Substitutions in a minibinder against a DUF1330 domain-containing protein

The target was a DUF1330 domain-containing protein from Pseudomonadota.

Target sequence: MKAYMIVRCVIHDRKKFVNGYGIEAAKLVKKFGGRYLIRAPGAIALEGIEATNNSVVISEWPSKARALEFWNSDEYQKVKKLREGISECKVIVIESEDISSGAKDE

Starting minibinder sequence: MSELEEVKEALEKLRKLAEKIRRLPKNTSKKTLERRVNKVANSISKKSKKMMKKAFKEYTAGVEPEDQHLVTQNAVQDVIDELEKIKKKLQ

The two are predicted to dock like this:
Amino acid sequence: MKAYMIVRCVIHDRKKFVNGYGIEAAKLVKKFGGRYLIRAPGAIALEGIEATNNSVVISEWPSKARALEFWNSDEYQKVKKLREGISECKVIVIESEDISSGAKDE
Amino acid sequence: MSELEEVKEALEKLRKLAEKIRRLPKNTSKKTLERRVNKVANSISKKSKKMMKKAFKEYTAGVEPEDQHLVTQNAVQDVIDELEKIKKKLQ
Repeated sequence: MKAYMIVRCVIHDRKKFVNGYGIEAAKLVKKFGGRYLIRAPGAIALEGIEATNNSVVISEWPSKARALEFWNSDEYQKVKKLREGISECKVIVIESEDISSGAKDE
Repeated sequence: MSELEEVKEALEKLRKLAEKIRRLPKNTSKKTLERRVNKVANSISKKSKKMMKKAFKEYTAGVEPEDQHLVTQNAVQDVIDELEKIKKKLQ
């Protein structure tokens, strides 16, 4: 069953976040078997969110266990430090069937 | 044209540029991205043009080809965010 890691970040230093953290994080996502479905700045806040500089990332993983392997890796935890102090991120992971077309083969 | 009107015009054009870049393939070359950004930057006020060209140069410098689309998308957004702050101060 596929898993999805969903990230919303409020970014205070966009260049440092993207060119430092974002580029390196993408290499690890690929290395650990994930792929991006959404990776976009400019999210519009509709309810419950005051910040205007939101970015959204959604990555797909072969399983929740594989997503957590990435998240808990020494490599990712080192890269994650690059976004500390310059962003506030909320991150969740969920394992579920894609109800739009059934299970995806990747 | 007043400063407020110049900022509003720049925002409108840069938001359209952001939409166009988002629709481009992720492997779009730096040369193509630069051409698209410069076309829009040359059509807006001198101040906003300088901001957009400076952001493009800063975000794209030393970046691998596969990351050029990502950093360009964010450079445009950075300028949009900065102009929104200026607009708010002028209103």

All the structures and all the changes in binding were computed, and none was measured.

The first variant carried N74P, in the binder's fourth helix, where Asn74 hydrogen-bonded to the target's Arg14 and lay against both Arg14 and Val18. It scored far below the starting design. Proline still touched both residues, but the hydrogen bond was gone and neighboring contacts shifted. That loss probably mattered, as did proline's tendency to disrupt a helix.

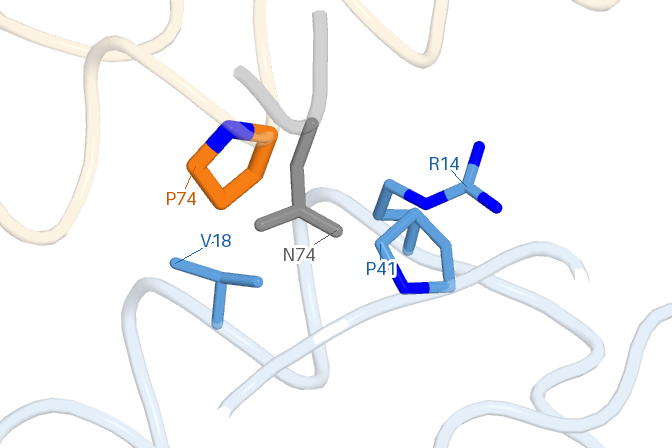
N74P is shown near target residues Arg14, Val18 and Pro41, with the old side chain in gray, the new one in orange and the target's residues in blue. Dashes in these pictures mark polar contacts in a single prediction; the text goes by what most predictions agree on, which may be fewer bonds.

Next came D67F, earlier in the same helix, where Asp67 rested against the target's Ile23. This substitution was predicted to strengthen binding, and the variant became the current lead. Phe67 reached across the target's Ile23, Ala26 and Lys27, and the binder's Glu64 gained a salt bridge to Lys27. A broad nonpolar ring likely suited this stretch of target helix better than a short, charged side chain.

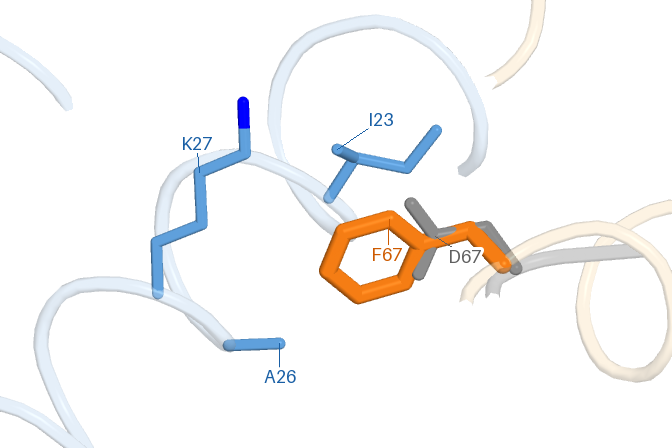
D67F is shown with the target's Ile23, Ala26 and Lys27.

With Phe67 in place, Q77N shortened a fourth-helix glutamine that contacted the target's Arg14 and Pro41. The result was a poorer predicted binder than the current lead. Asn77 only grazed those residues, suggesting that the amide needed glutamine's extra methylene to reach them.

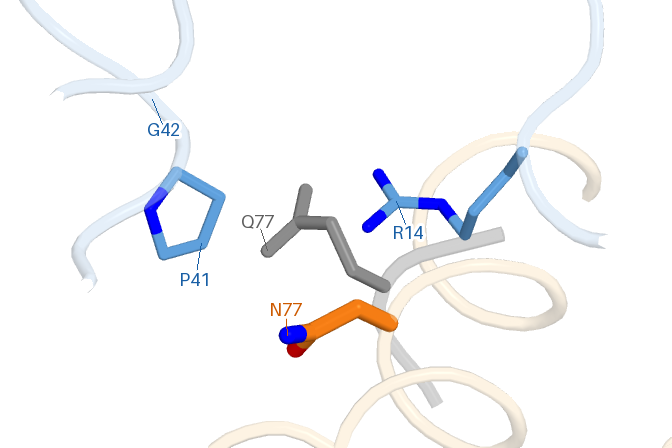
Q77N is shown with the target's Arg14, Pro41 and Gly42.

In the binder's third helix, E58Q removed the charge from a glutamate lying against the target's Lys15. The variant scored about level with the current lead and was not kept. Gln58 made the same contact, so the negative charge seemed to add little.

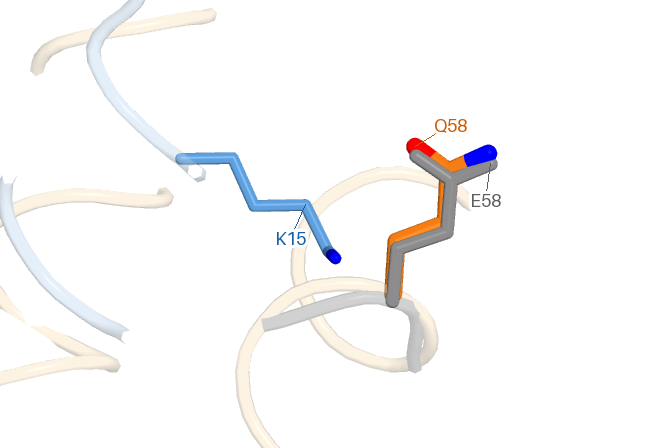
E58Q is shown beside the target's Lys15.

Back on the fourth helix, L70W replaced a leucine that touched the target's Val18 and Arg39. Predicted binding was essentially unchanged, and leucine stayed. Trp70 kept those contacts and added the target's Gly22, while the binder's Val71 met Val18. There was evidently room for a large ring, though the added contacts brought no clear benefit.

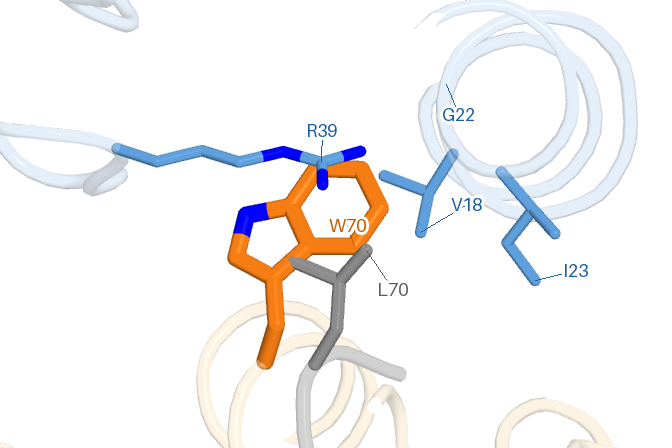
L70W is shown with the target's Val18, Gly22, Ile23 and Arg39.

N74D put an acid in place of the binder's Asn74, the residue that hydrogen-bonded to the target's Arg14 and touched Val18. It was computed to be highly unfavorable relative to the current lead. Asp74 formed a salt bridge with Arg14, and some contacts appeared elsewhere, but the binder's Tyr59 lost its backbone hydrogen bond to the target's Asn19. The binder's Phe67 and Leu70 also slipped off the target's Ala26 and Val18, respectively. The new charge pair may have come at the cost of the wider fit.

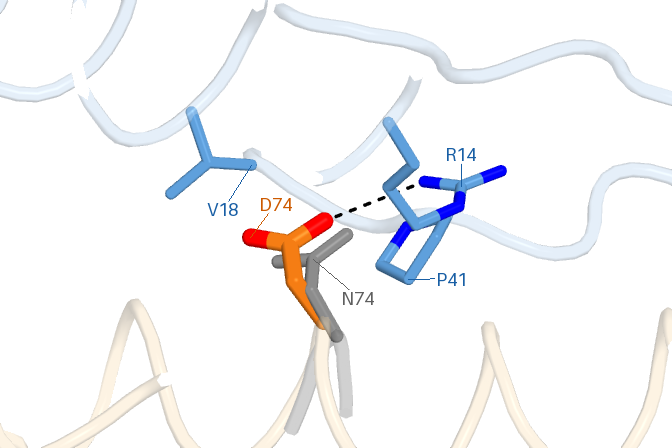
N74D is shown with the target's Arg14, Val18 and Pro41.

F67V exchanged the binder ring that spanned the target's Ile23, Ala26 and Lys27 for a small, branched side chain. This variant scored far below the current lead. Val67 reached only Ile23. Being nonpolar was apparently not enough without the ring's reach, and valine's low preference for helices may have added to the cost.

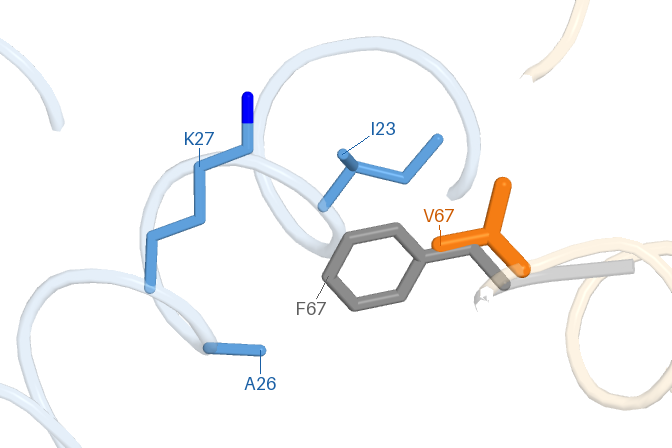
F67V is shown with the target's Ile23, Ala26 and Lys27.

Y59Q changed the binder's third helix. There Tyr59 lay against the target's Arg14 and Lys15, hydrogen-bonded to the backbone of Lys15, and used its own backbone to bond with the target's Asn19. The substitution was predicted to destabilize the complex greatly. The binder could no longer be placed reliably on the target, so there were no new contacts to interpret, but the tyrosine looked like an anchor.

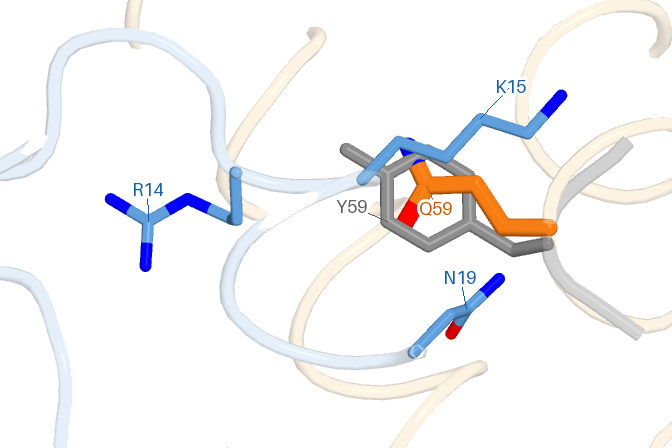
Y59Q is shown with the target's Arg14, Lys15 and Asn19.

Over in the binder's first helix, R22E reversed the charge of an arginine that just brushed the target's Pro41. It was computed to be roughly neutral, and the current lead stood. Glu22 had no consistent contact with the target, as might be expected at the fringe of an interface.

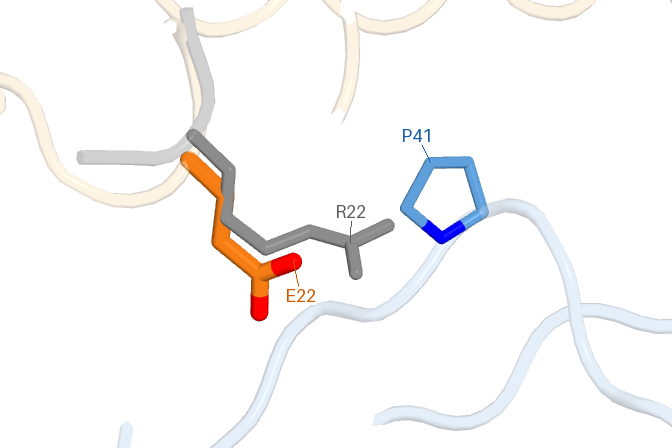
R22E is shown near the target's Pro41.

D78S trimmed a fourth-helix aspartate that leaned on the target's Arg14. The variant scored about the same as the current lead and was set aside. Ser78 scarcely reached Arg14, so the aspartate's contact was probably dispensable.

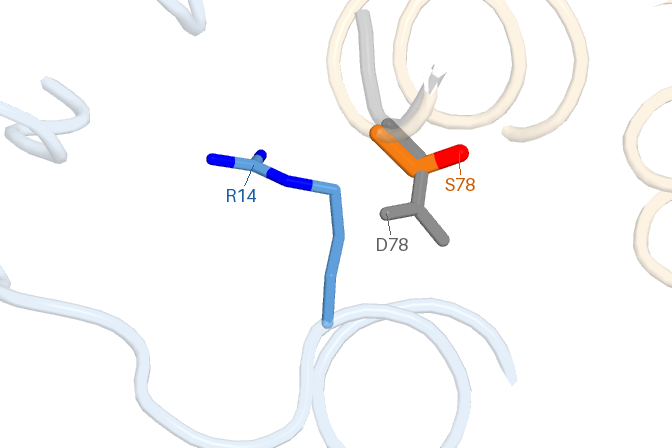
D78S is shown beside the target's Arg14.

One turn along the binder helix, D81A removed an aspartate that formed a salt bridge with that same target arginine. This was predicted to weaken binding. Ala81 made no lasting contact with the target, and the missing salt bridge was the likely cause. Neighboring acids could thus matter differently, depending on how they met the arginine.

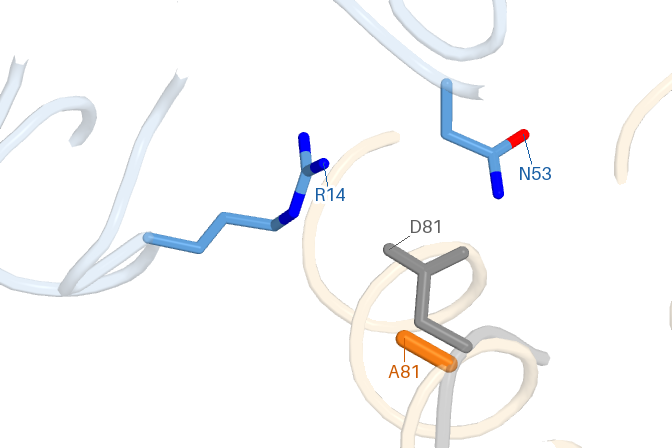
D81A is shown with the target's Arg14 and Asn53.

F67H placed a different ring where the binder's Phe67 covered the target's Ile23, Ala26 and Lys27. It gave a poorer predicted binder than the current lead. His67 touched only Ile23, and the salt bridge from the binder's Glu64 to Lys27 disappeared. Taken with aspartate and valine, the smaller, more polar ring suggested that this site favored size and nonpolar character together.

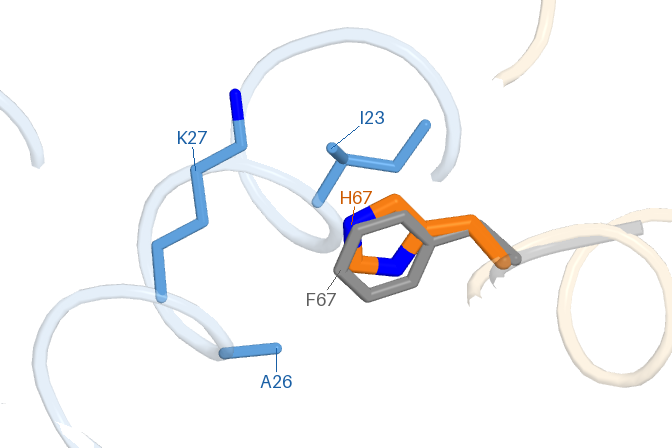
F67H is shown with the target's Ile23, Ala26 and Lys27.

Y59D introduced an acid in place of the binder tyrosine that engaged the target's Arg14, Lys15 and Asn19. The change was computed to be strongly unfavorable. As with glutamine, no dependable bound arrangement emerged. A negative charge apparently could not stand in for the tyrosine, even beside positively charged target residues.

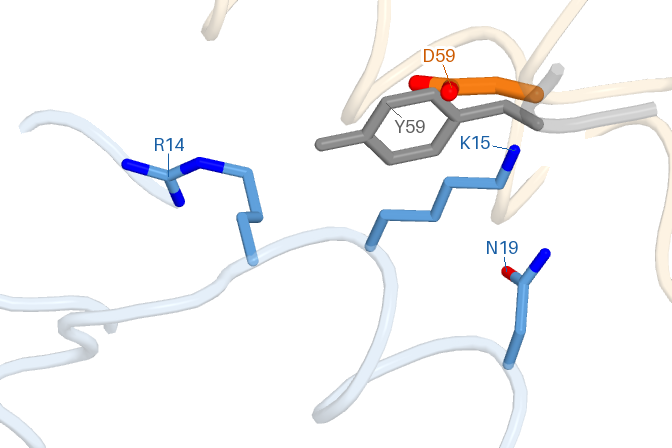
Y59D is shown with the target's Arg14, Lys15 and Asn19.

L70Y changed the binder leucine that sat against the target's Val18 and Arg39. It was predicted to stabilize the complex, and this variant, which also carried Phe67, became the current lead. Tyr70 contacted the target's Val18, Gly22, Ile23 and Arg39, while the binder's Tyr59 and Val71 both settled against Val18. Tryptophan had neither engaged Ile23 nor brought Tyr59 onto Val18, so the gain may have come from tyrosine's particular fit more than from bulk.

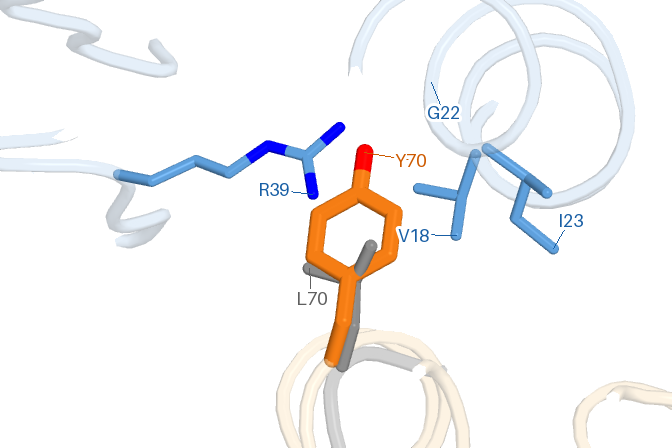
L70Y is shown with the target's Val18, Gly22, Ile23 and Arg39.

On that background, Q73L replaced a fourth-helix glutamine resting on the target's Pro41. The variant scored on a par with the current lead, and glutamine was retained. Leu73 touched the same proline, which seemed to accept a polar or a nonpolar neighbor of this size.

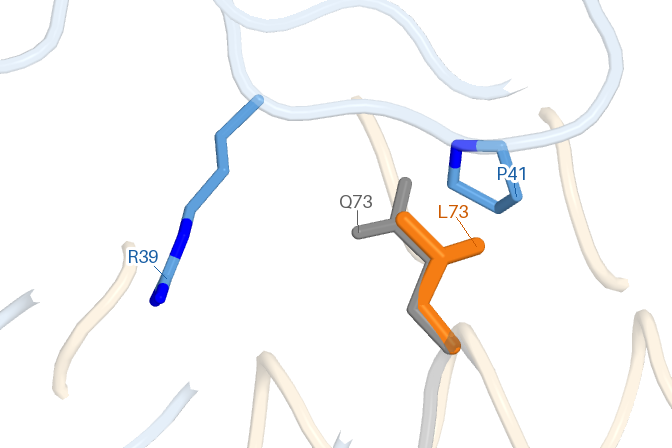
Q73L is shown with the target's Arg39 and Pro41.

Y59V replaced the binder's Tyr59, which by now touched the target's Val18 as well as Arg14, Lys15 and Asn19. It was predicted to weaken binding severely. Val59 kept only the backbone hydrogen bond to Asn19, and the binder's Glu58 lost touch with Lys15. Like glutamine and aspartate, valine presumably could not supply the ring's broad surface together with its hydrogen-bonding hydroxyl.

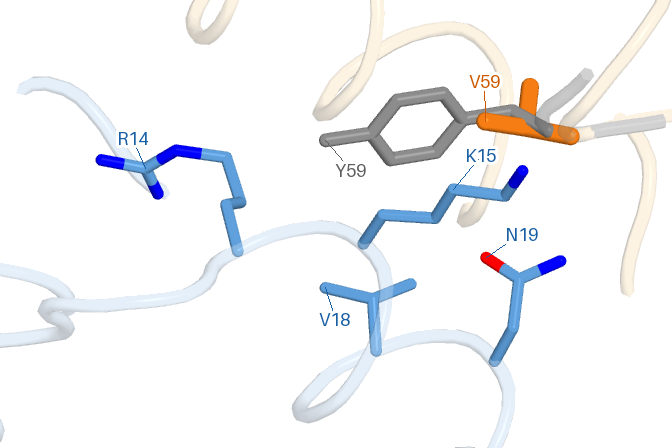
Y59V is shown with the target's Arg14, Lys15, Val18 and Asn19.

The best design overall was therefore D67F/L70Y. It was a far better predicted binder than the starting design, and its interface was modelled with confidence.

Final minibinder sequence: MSELEEVKEALEKLRKLAEKIRRLPKNTSKKTLERRVNKVANSISKKSKKMMKKAFKEYTAGVEPEFQHYVTQNAVQDVIDELEKIKKKLQ

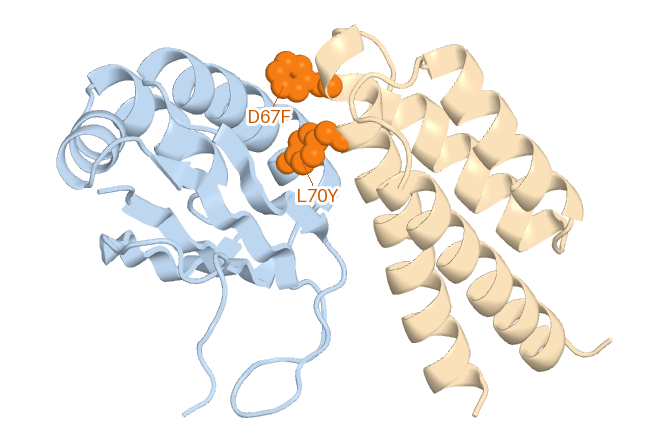
The whole final complex is shown with the target in pale blue, the binder in pale orange and the side chains that differ from the start as orange spheres.

For this target, the predictions favored aromatic side chains laid along its helical surface from Arg14 to Lys27. At binder position 59 they favored tyrosine, which combined packing with a hydrogen bond to the target's backbone. At position 67 they favored phenylalanine, large and nonpolar enough to cover the target's Ile23, Ala26 and Lys27. At position 70 they favored tyrosine, which spanned from the target's Val18 and Ile23 to Arg39, whereas tryptophan offered no advantage over leucine.

Around the target's Arg14, the predictions favored polar binder residues: a neutral, hydrogen-bonding Asn74, a Gln77 long enough to reach both Arg14 and Pro41, and a salt-bridging Asp81. Binder positions 22, 58, 73 and 78 each tolerated the substitution tried there. The changes to avoid, by these predictions, were giving up the ring at 59, using a smaller or more polar residue at 67, placing proline or aspartate at 74, shortening 77 and removing the acid at 81.